# Changing a two-helix minibinder against ribonuclease VapC

The target is ribonuclease VapC from an unclassified Candidatus Bathyarchaeota, possibly a single domain of the protein. The starting design is a 75-residue minibinder. All structures and binding outcomes here are computed, not measured.

Target sequence: MRRGSIFVDTNAVVWYLKGKPDVVNLLDGYERLCSNIVVFLETLHVYRRALLRTGMRLNLEPIVEFFQAVTLLPVEPISLEEIVKVIVDYNLLPNDALIAITCRYYGIDTIVSLDEDFRRVPWLTVVP

Starting design: MSERQIRRLRLLLRLLRQQFKLIDILIDNDDLTPDERRELYEELEEVNEEIERLLRRRRRARRRERRRRRRRRRR

Co-folded model of the target and the binder:
């Protein structure tokens, strides 16, 4: 059992929900999964699209329920200039830049993501 | 989280995995016969109903727990 906290981004959450074995084994090894409102909203978007594409009733409560087991980090003080600088310095999508800043603000040095873009961020270790 | 909460979360995750599996098959396979598609939709609807039942039970359990906490505080 690993100790400590890890930040999970949207693709890690989605693959965890889909039961991808290596993602499940990885995340189950951490004591606390951290995330934020950006990841929550992006996960809702993915799930909403999946339901709509198959004609299912739009019930998003399962995602809300899963996120009860996640530590949602409050939004840090916002600097628009810092967000832009991180986007430009590391060639990140805007939401990813905000995620990277959130991790730095809360002292979380490890992110679970299948997105190679986070590897460009010097204060983050990307797993797997 | 309590043992009951953990068990409910694990059941929810199992149901979501099944739900996503059925959704992915429906989206990714454009050569399904009408009968195959109908059977997958029937399975998907059953999974959706189980998810809804699970979440309905959890809401009821939380209401009972809040009432118990209020009674203890009033004493």
């Amino acid at each position: 059992m690993r100790r400590g906290s890890i930040f999970v981004d949207t693709n890690a959450v989605v693959w965890y929900l889909k039961g991808k074995p290596d993602v499940v084994n990885l995340l189950d090894g951490y004591e606390r999964l951290c995330s934020n409102i950006v990841v929550f909203l992006e996960t809702l978007h993915v799930y909403r699209r999946a339901l709509l594409r198959t004609g299912m009733r739009l019930n998003l409560e399962p995602i809300v329920e899963f996120f009860q087991a996640v530590t949602l980090l409050p939004v840090e003080p916002i600097s628009l200039e810092e967000i832009v600088k991180v986007i430009v310095d590391y060639n990140l999508l805007p939401n990813d830049a905000l995620i990277a800043i959130t991790c730095r603000y809360y002292g979380i040095d490890t992110i679970v993501s299948l997105d190679e873009d986070f590897r460009r961020v010097p204060w983050l270790t990307v797993v797997p | 989280m309590s043992e009951r909460q953990i068990r409910r979360l694990r059941l929810l995750l199992r149901l979501l995995r099944q739900q996503f599996k059925l959704i992915d098959i429906l989206i990714d396979n454009d050569d399904l016969t009408p009968d195959e598609r109908r059977e997958l939709y029937e399975e998907l609807e059953e999974v959706n109903e189980e998810i809804e039942r699970l979440l309905r039970r959890r809401r009821r359990a939380r209401r009972r727990e809040r009432r118990r906490r209020r009674r203890r505080r009033r004493r």

The binder lays two helices across a mostly helical face of the target. On helix 1, L13, L16, F20 and I23 cover a strip formed by target Y16, F66, P62, Y47, A50 and T54. Binder Q19 hydrogen-bonds to target Y47, and binder D24 forms a salt bridge with target K18. Helix 2 rests on target M56 and P62 and pairs charges with target R57, E61 and E65. Changes always refer to binder residues.

## 1. I27L+R58M

Computed I27L+R58M vs. the starting design; outcome positive for binding. On helix 1, L27 lies against target R53 and T54, as the isoleucine did. On helix 2, M58 gives up arginine's salt bridge to target E65 but still packs against it, plausibly along the carbon part of the glutamate. Binder L9 and L55 lose touch with target F66 and E65, respectively. The contacts do not explain the gain, and neither change can take sole credit. Both carry forward as the running best.

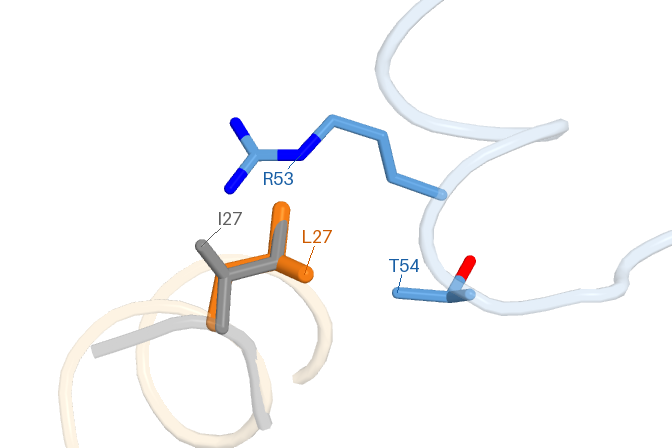
I27L beside target R53 and T54, with the old side chain gray, the new one orange and target residues blue. The close-ups each come from a single predicted structure, whose polar contacts are dashed; the text goes by what most predictions agree on, which may be fewer bonds.

## 2. L26N

Were the binder to take on L26N, the predicted result would be a large loss of binding. L26, on helix 1, only grazes target T54, yet the variant has no reliable placement on the target. Asparagine is polar and a poorer helix former, so it may unsettle the binder itself.

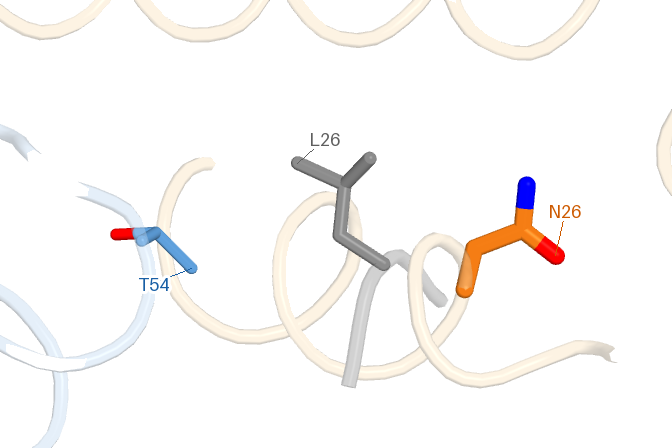
L26N near target T54, with the variant laid onto the earlier pose.

## 3. L55R+R62H

L55R+R62H: a much worse binder, by prediction. In the running best, binder L55 sits on target E61 and P62, and binder R62 forms salt bridges with target E61 and E65. The model cannot dock the variant with confidence. A charge in a packed spot, or a short and mostly neutral histidine facing the glutamates, could each be responsible.

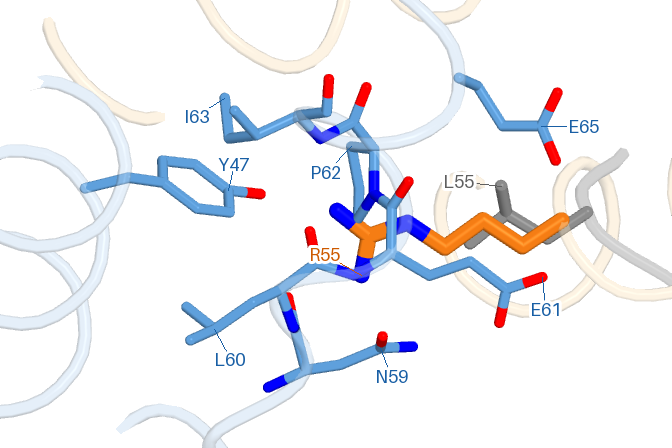
L55R laid onto the earlier pose, near target residues including E61, P62 and E65.

## 4. R74V

The R74V variant's predicted binding parallels the running best. At this far end of helix 2, neither arginine nor valine keeps hold of the target, which likely explains the indifference. The change is not kept.

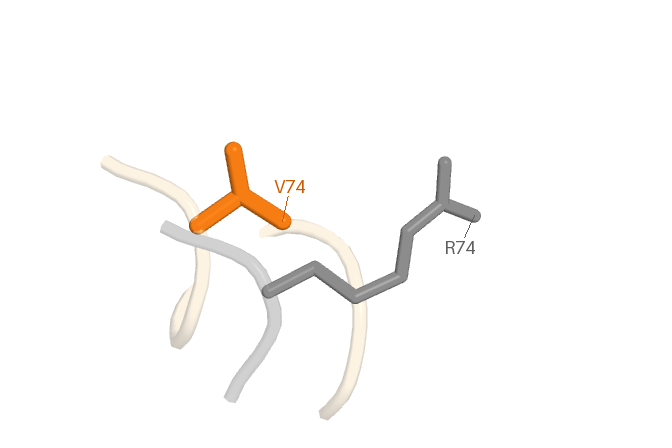
R74V with the old binder laid onto the new pose and no target residue close enough to draw.

## 5. L44I+M58P

Computed L44I+M58P vs. the running best; outcome negative for binding. I44 retains leucine's contact with target M56, but P58 lets go of target E65. That glutamate also trades its salt bridge with binder R62 for one with binder R8. Proline lacks the backbone hydrogen a helix needs, making it the likelier culprit, though it is not tested alone.

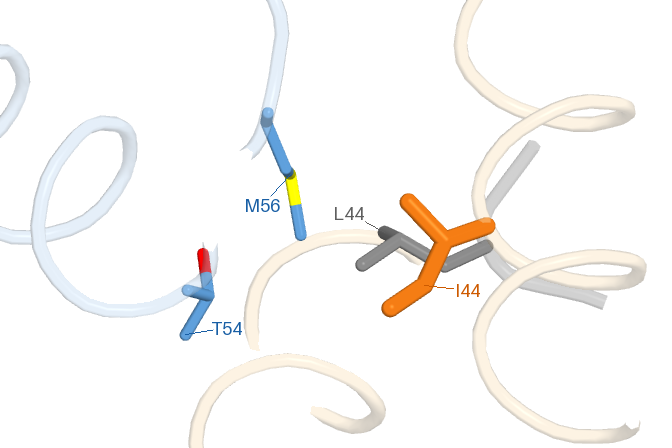
L44I beside target T54 and M56.

## 6. Q19M+I23Y

With Q19M+I23Y, the expected result would be a large loss of binding. M19 still lies against target Y47 but loses glutamine's hydrogen bond to it. Y23 keeps isoleucine's contacts with target A50 and T54 and also reaches Y47. The missing bond, crowding by the larger ring, or both may outweigh the added packing.

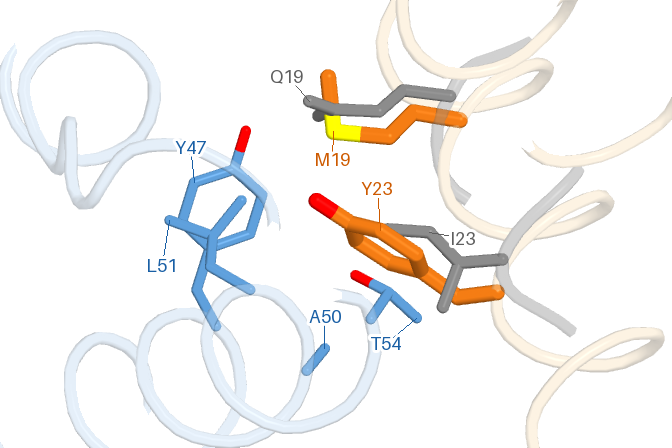
Q19M+I23Y among target Y47, A50, L51 and T54.

## 7. R59K

R59K: no real change in predicted binding. On helix 2, lysine preserves the salt bridge to target E61 while shedding arginine's packing against it. Either positive side chain appears to serve, and R59 stays.

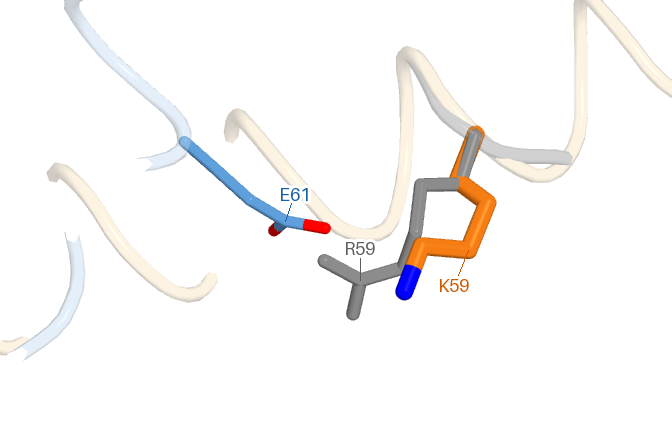
R59K beside target E61.

## 8. L13N+R62M

In the model, the L13N+R62M variant's binding falls far below the running best. Binder L13 spans target Y16 and F66, whereas N13 touches only F66. Binder M62 loses both salt bridges to target E61 and E65. A polar group facing aromatic rings and a lost charge facing acids are both plausible costs.

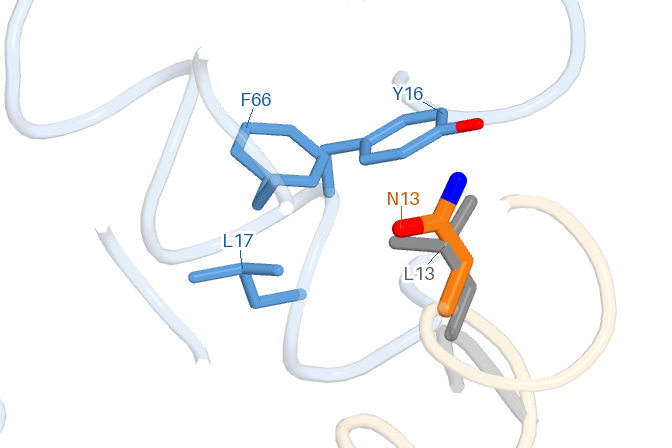
L13N near target Y16, L17 and F66.

## 9. L13F+M58L

Computed L13F+M58L vs. the running best; outcome negative for binding. L58 rests on target E65, as methionine did. F13, like N13, keeps target F66 but loses Y16. This suggests that leucine's shape matters along with its nonpolar character, although both tests of position 13 include a second change.

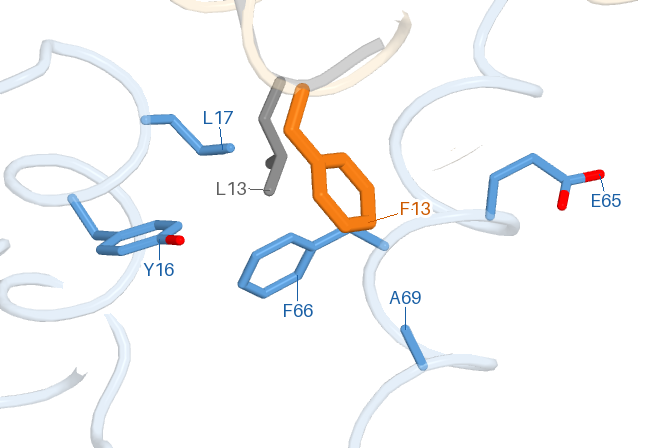
L13F near target Y16, L17, E65, F66 and A69.

## 10. L55V

Were the binder to take on L55V, the predicted result would be an improvement in binding. Valine keeps leucine's contacts with target E61 and P62 and adds E65. Binder L9, I51 and R62 gain contact with target F66, P62 and Q68, respectively. Meanwhile, binder L12 leaves target P62, and binder R59 loses its salt bridge to target E61. The shorter nonpolar side chain may let helix 2 settle closer. L55V joins the running best.

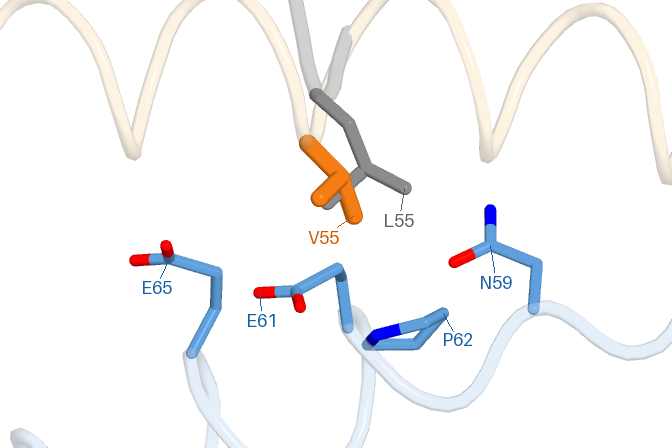
L55V among target N59, E61, P62 and E65.

## 11. L16I+D35A

L16I+D35A: predicted binding essentially unchanged. I16 stays on target P62 and exchanges target Y47 for L17, apparently an even trade between similar nonpolar side chains. Position 35, early in helix 2, has no lasting target contact with either residue. Neither change is kept.

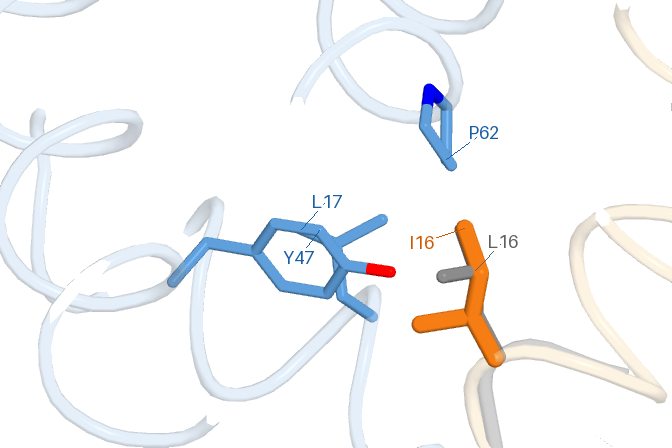
L16I among target L17, Y47 and P62.

## 12. L16E+R17L

The L16E+R17L variant's modelled binding underperforms the running best by a wide margin. Binder L16 had covered target Y47 and P62, and binder R17 had leaned on target K18 and G19. The variant finds no dependable pose. Since isoleucine is tolerated at 16, burying a charge there is a plausible cause, but R17L may contribute.

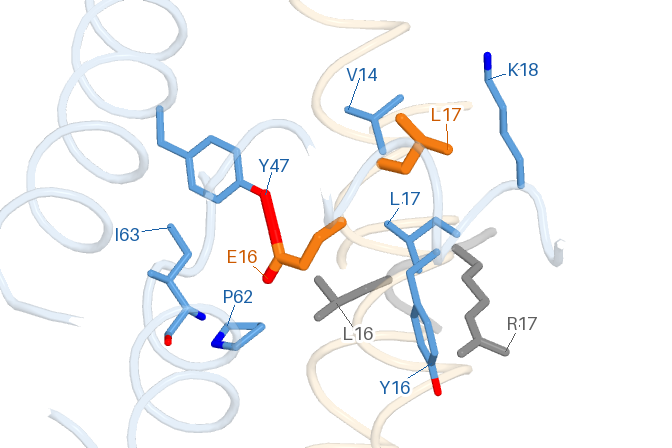
L16E+R17L near target residues including K18, Y47 and P62.

## 13. N48A

Computed N48A vs. the running best; outcome strongly negative for binding. N48, on helix 2, merely brushes M56 and R57 in a target loop, yet with alanine the binder's placement becomes uncertain. Such light contacts do not explain so large a drop.

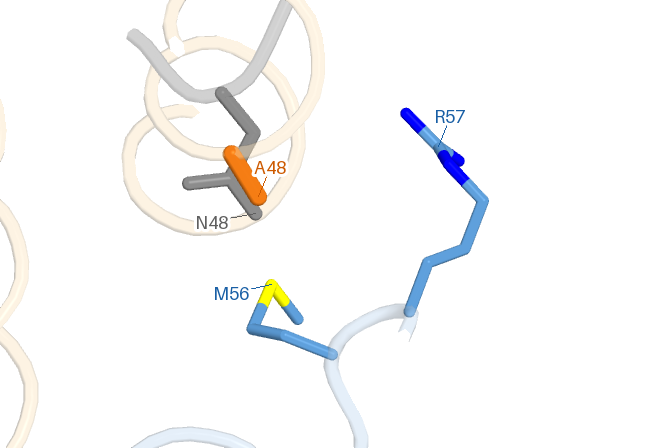
N48A near target M56 and R57, with the variant laid onto the earlier pose.

## 14. D28Y+R68E

With D28Y+R68E, the expected result would be about the same binding. On helix 1, Y28 makes a hydrogen bond to target R53, where aspartate had no steady partner. Binder position 68 stays clear of the target with either charge. A bond at the rim may gain little because water competes for it. Neither change is kept.

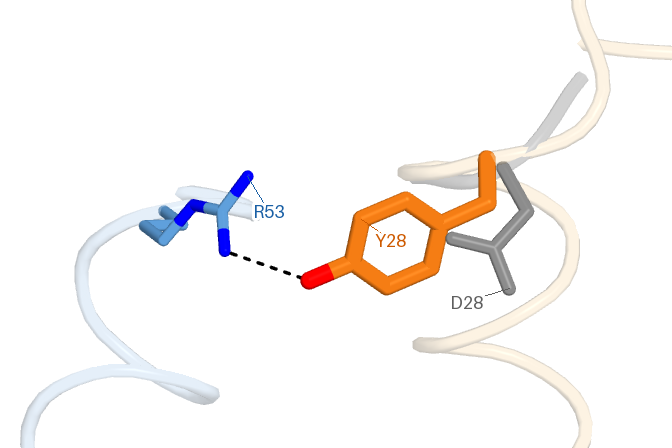
D28Y beside target R53.

## 15. L9H

L9H: predicted binding holds level. Histidine keeps leucine's contact with target F66 and adds target A69. This end of helix 1 may be exposed enough to accept a polar ring without benefiting from it. L9 stays.

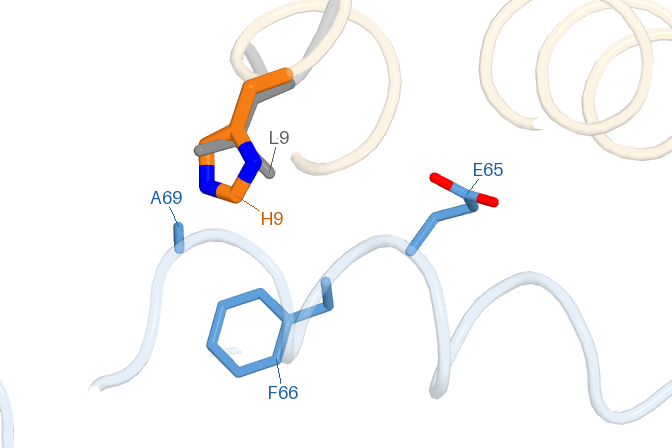
L9H near target E65, F66 and A69.

## 16. E50Q

The E50Q variant's computed binding matches the running best. Neither side chain at this helix 2 position engages the target steadily, so removing the charge probably disturbs little. E50 stays.

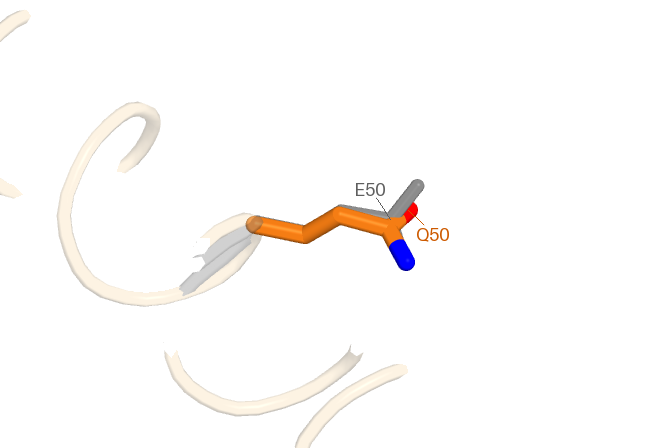
E50Q, with no target residue close enough to draw.

## The best design and what the target favors

The best design overall carries I27L+L55V+R58M. It is predicted to bind better than the start, and its interface is modelled with confidence.

Final design: MSERQIRRLRLLLRLLRQQFKLIDILLDNDDLTPDERRELYEELEEVNEEIERLVRRMRRARRRERRRRRRRRRR

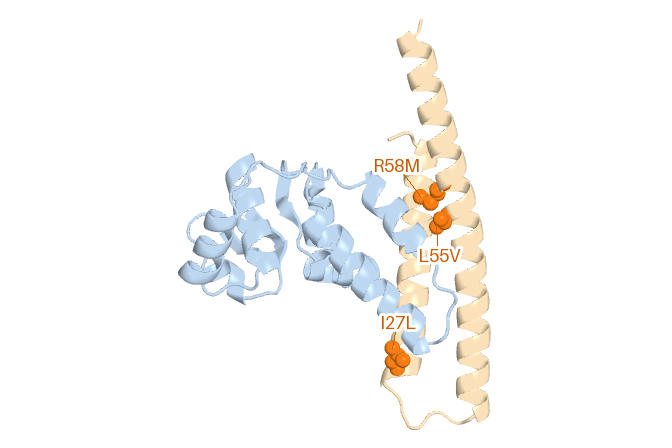
The final complex, with the target pale blue, the binder pale orange and side chains that differ from the start shown as orange spheres.

The predictions favor medium-sized nonpolar side chains along helix 1: leucine at 13 against target Y16 and F66, leucine or isoleucine at 16 against target P62, and isoleucine at 23 over target A50 and T54. They also favor retaining binder Q19 for its hydrogen bond to target Y47. Much of this evidence comes from paired changes. Binder F20, D24, Y41 and E52 contribute contacts in both the starting and final designs but are untested.

On helix 2, the clearest predicted gain comes from a compact valine at 55, against target E61, P62 and E65. Arginine at 62 appears to suit this acidic patch, and M58 beside it is favored in combination with L27. Binder positions 9, 28, 35, 50, 59, 68 and 74 tolerate the changes tried.

The predictions argue against charges at packed binder positions 16 and 55, polar or bulky replacements at 13, a large ring at 23 together with loss of Q19, and proline within helix 2. They also favor keeping binder L26 and N48, since changing either alone costs a dependable pose despite their faint contact with the target.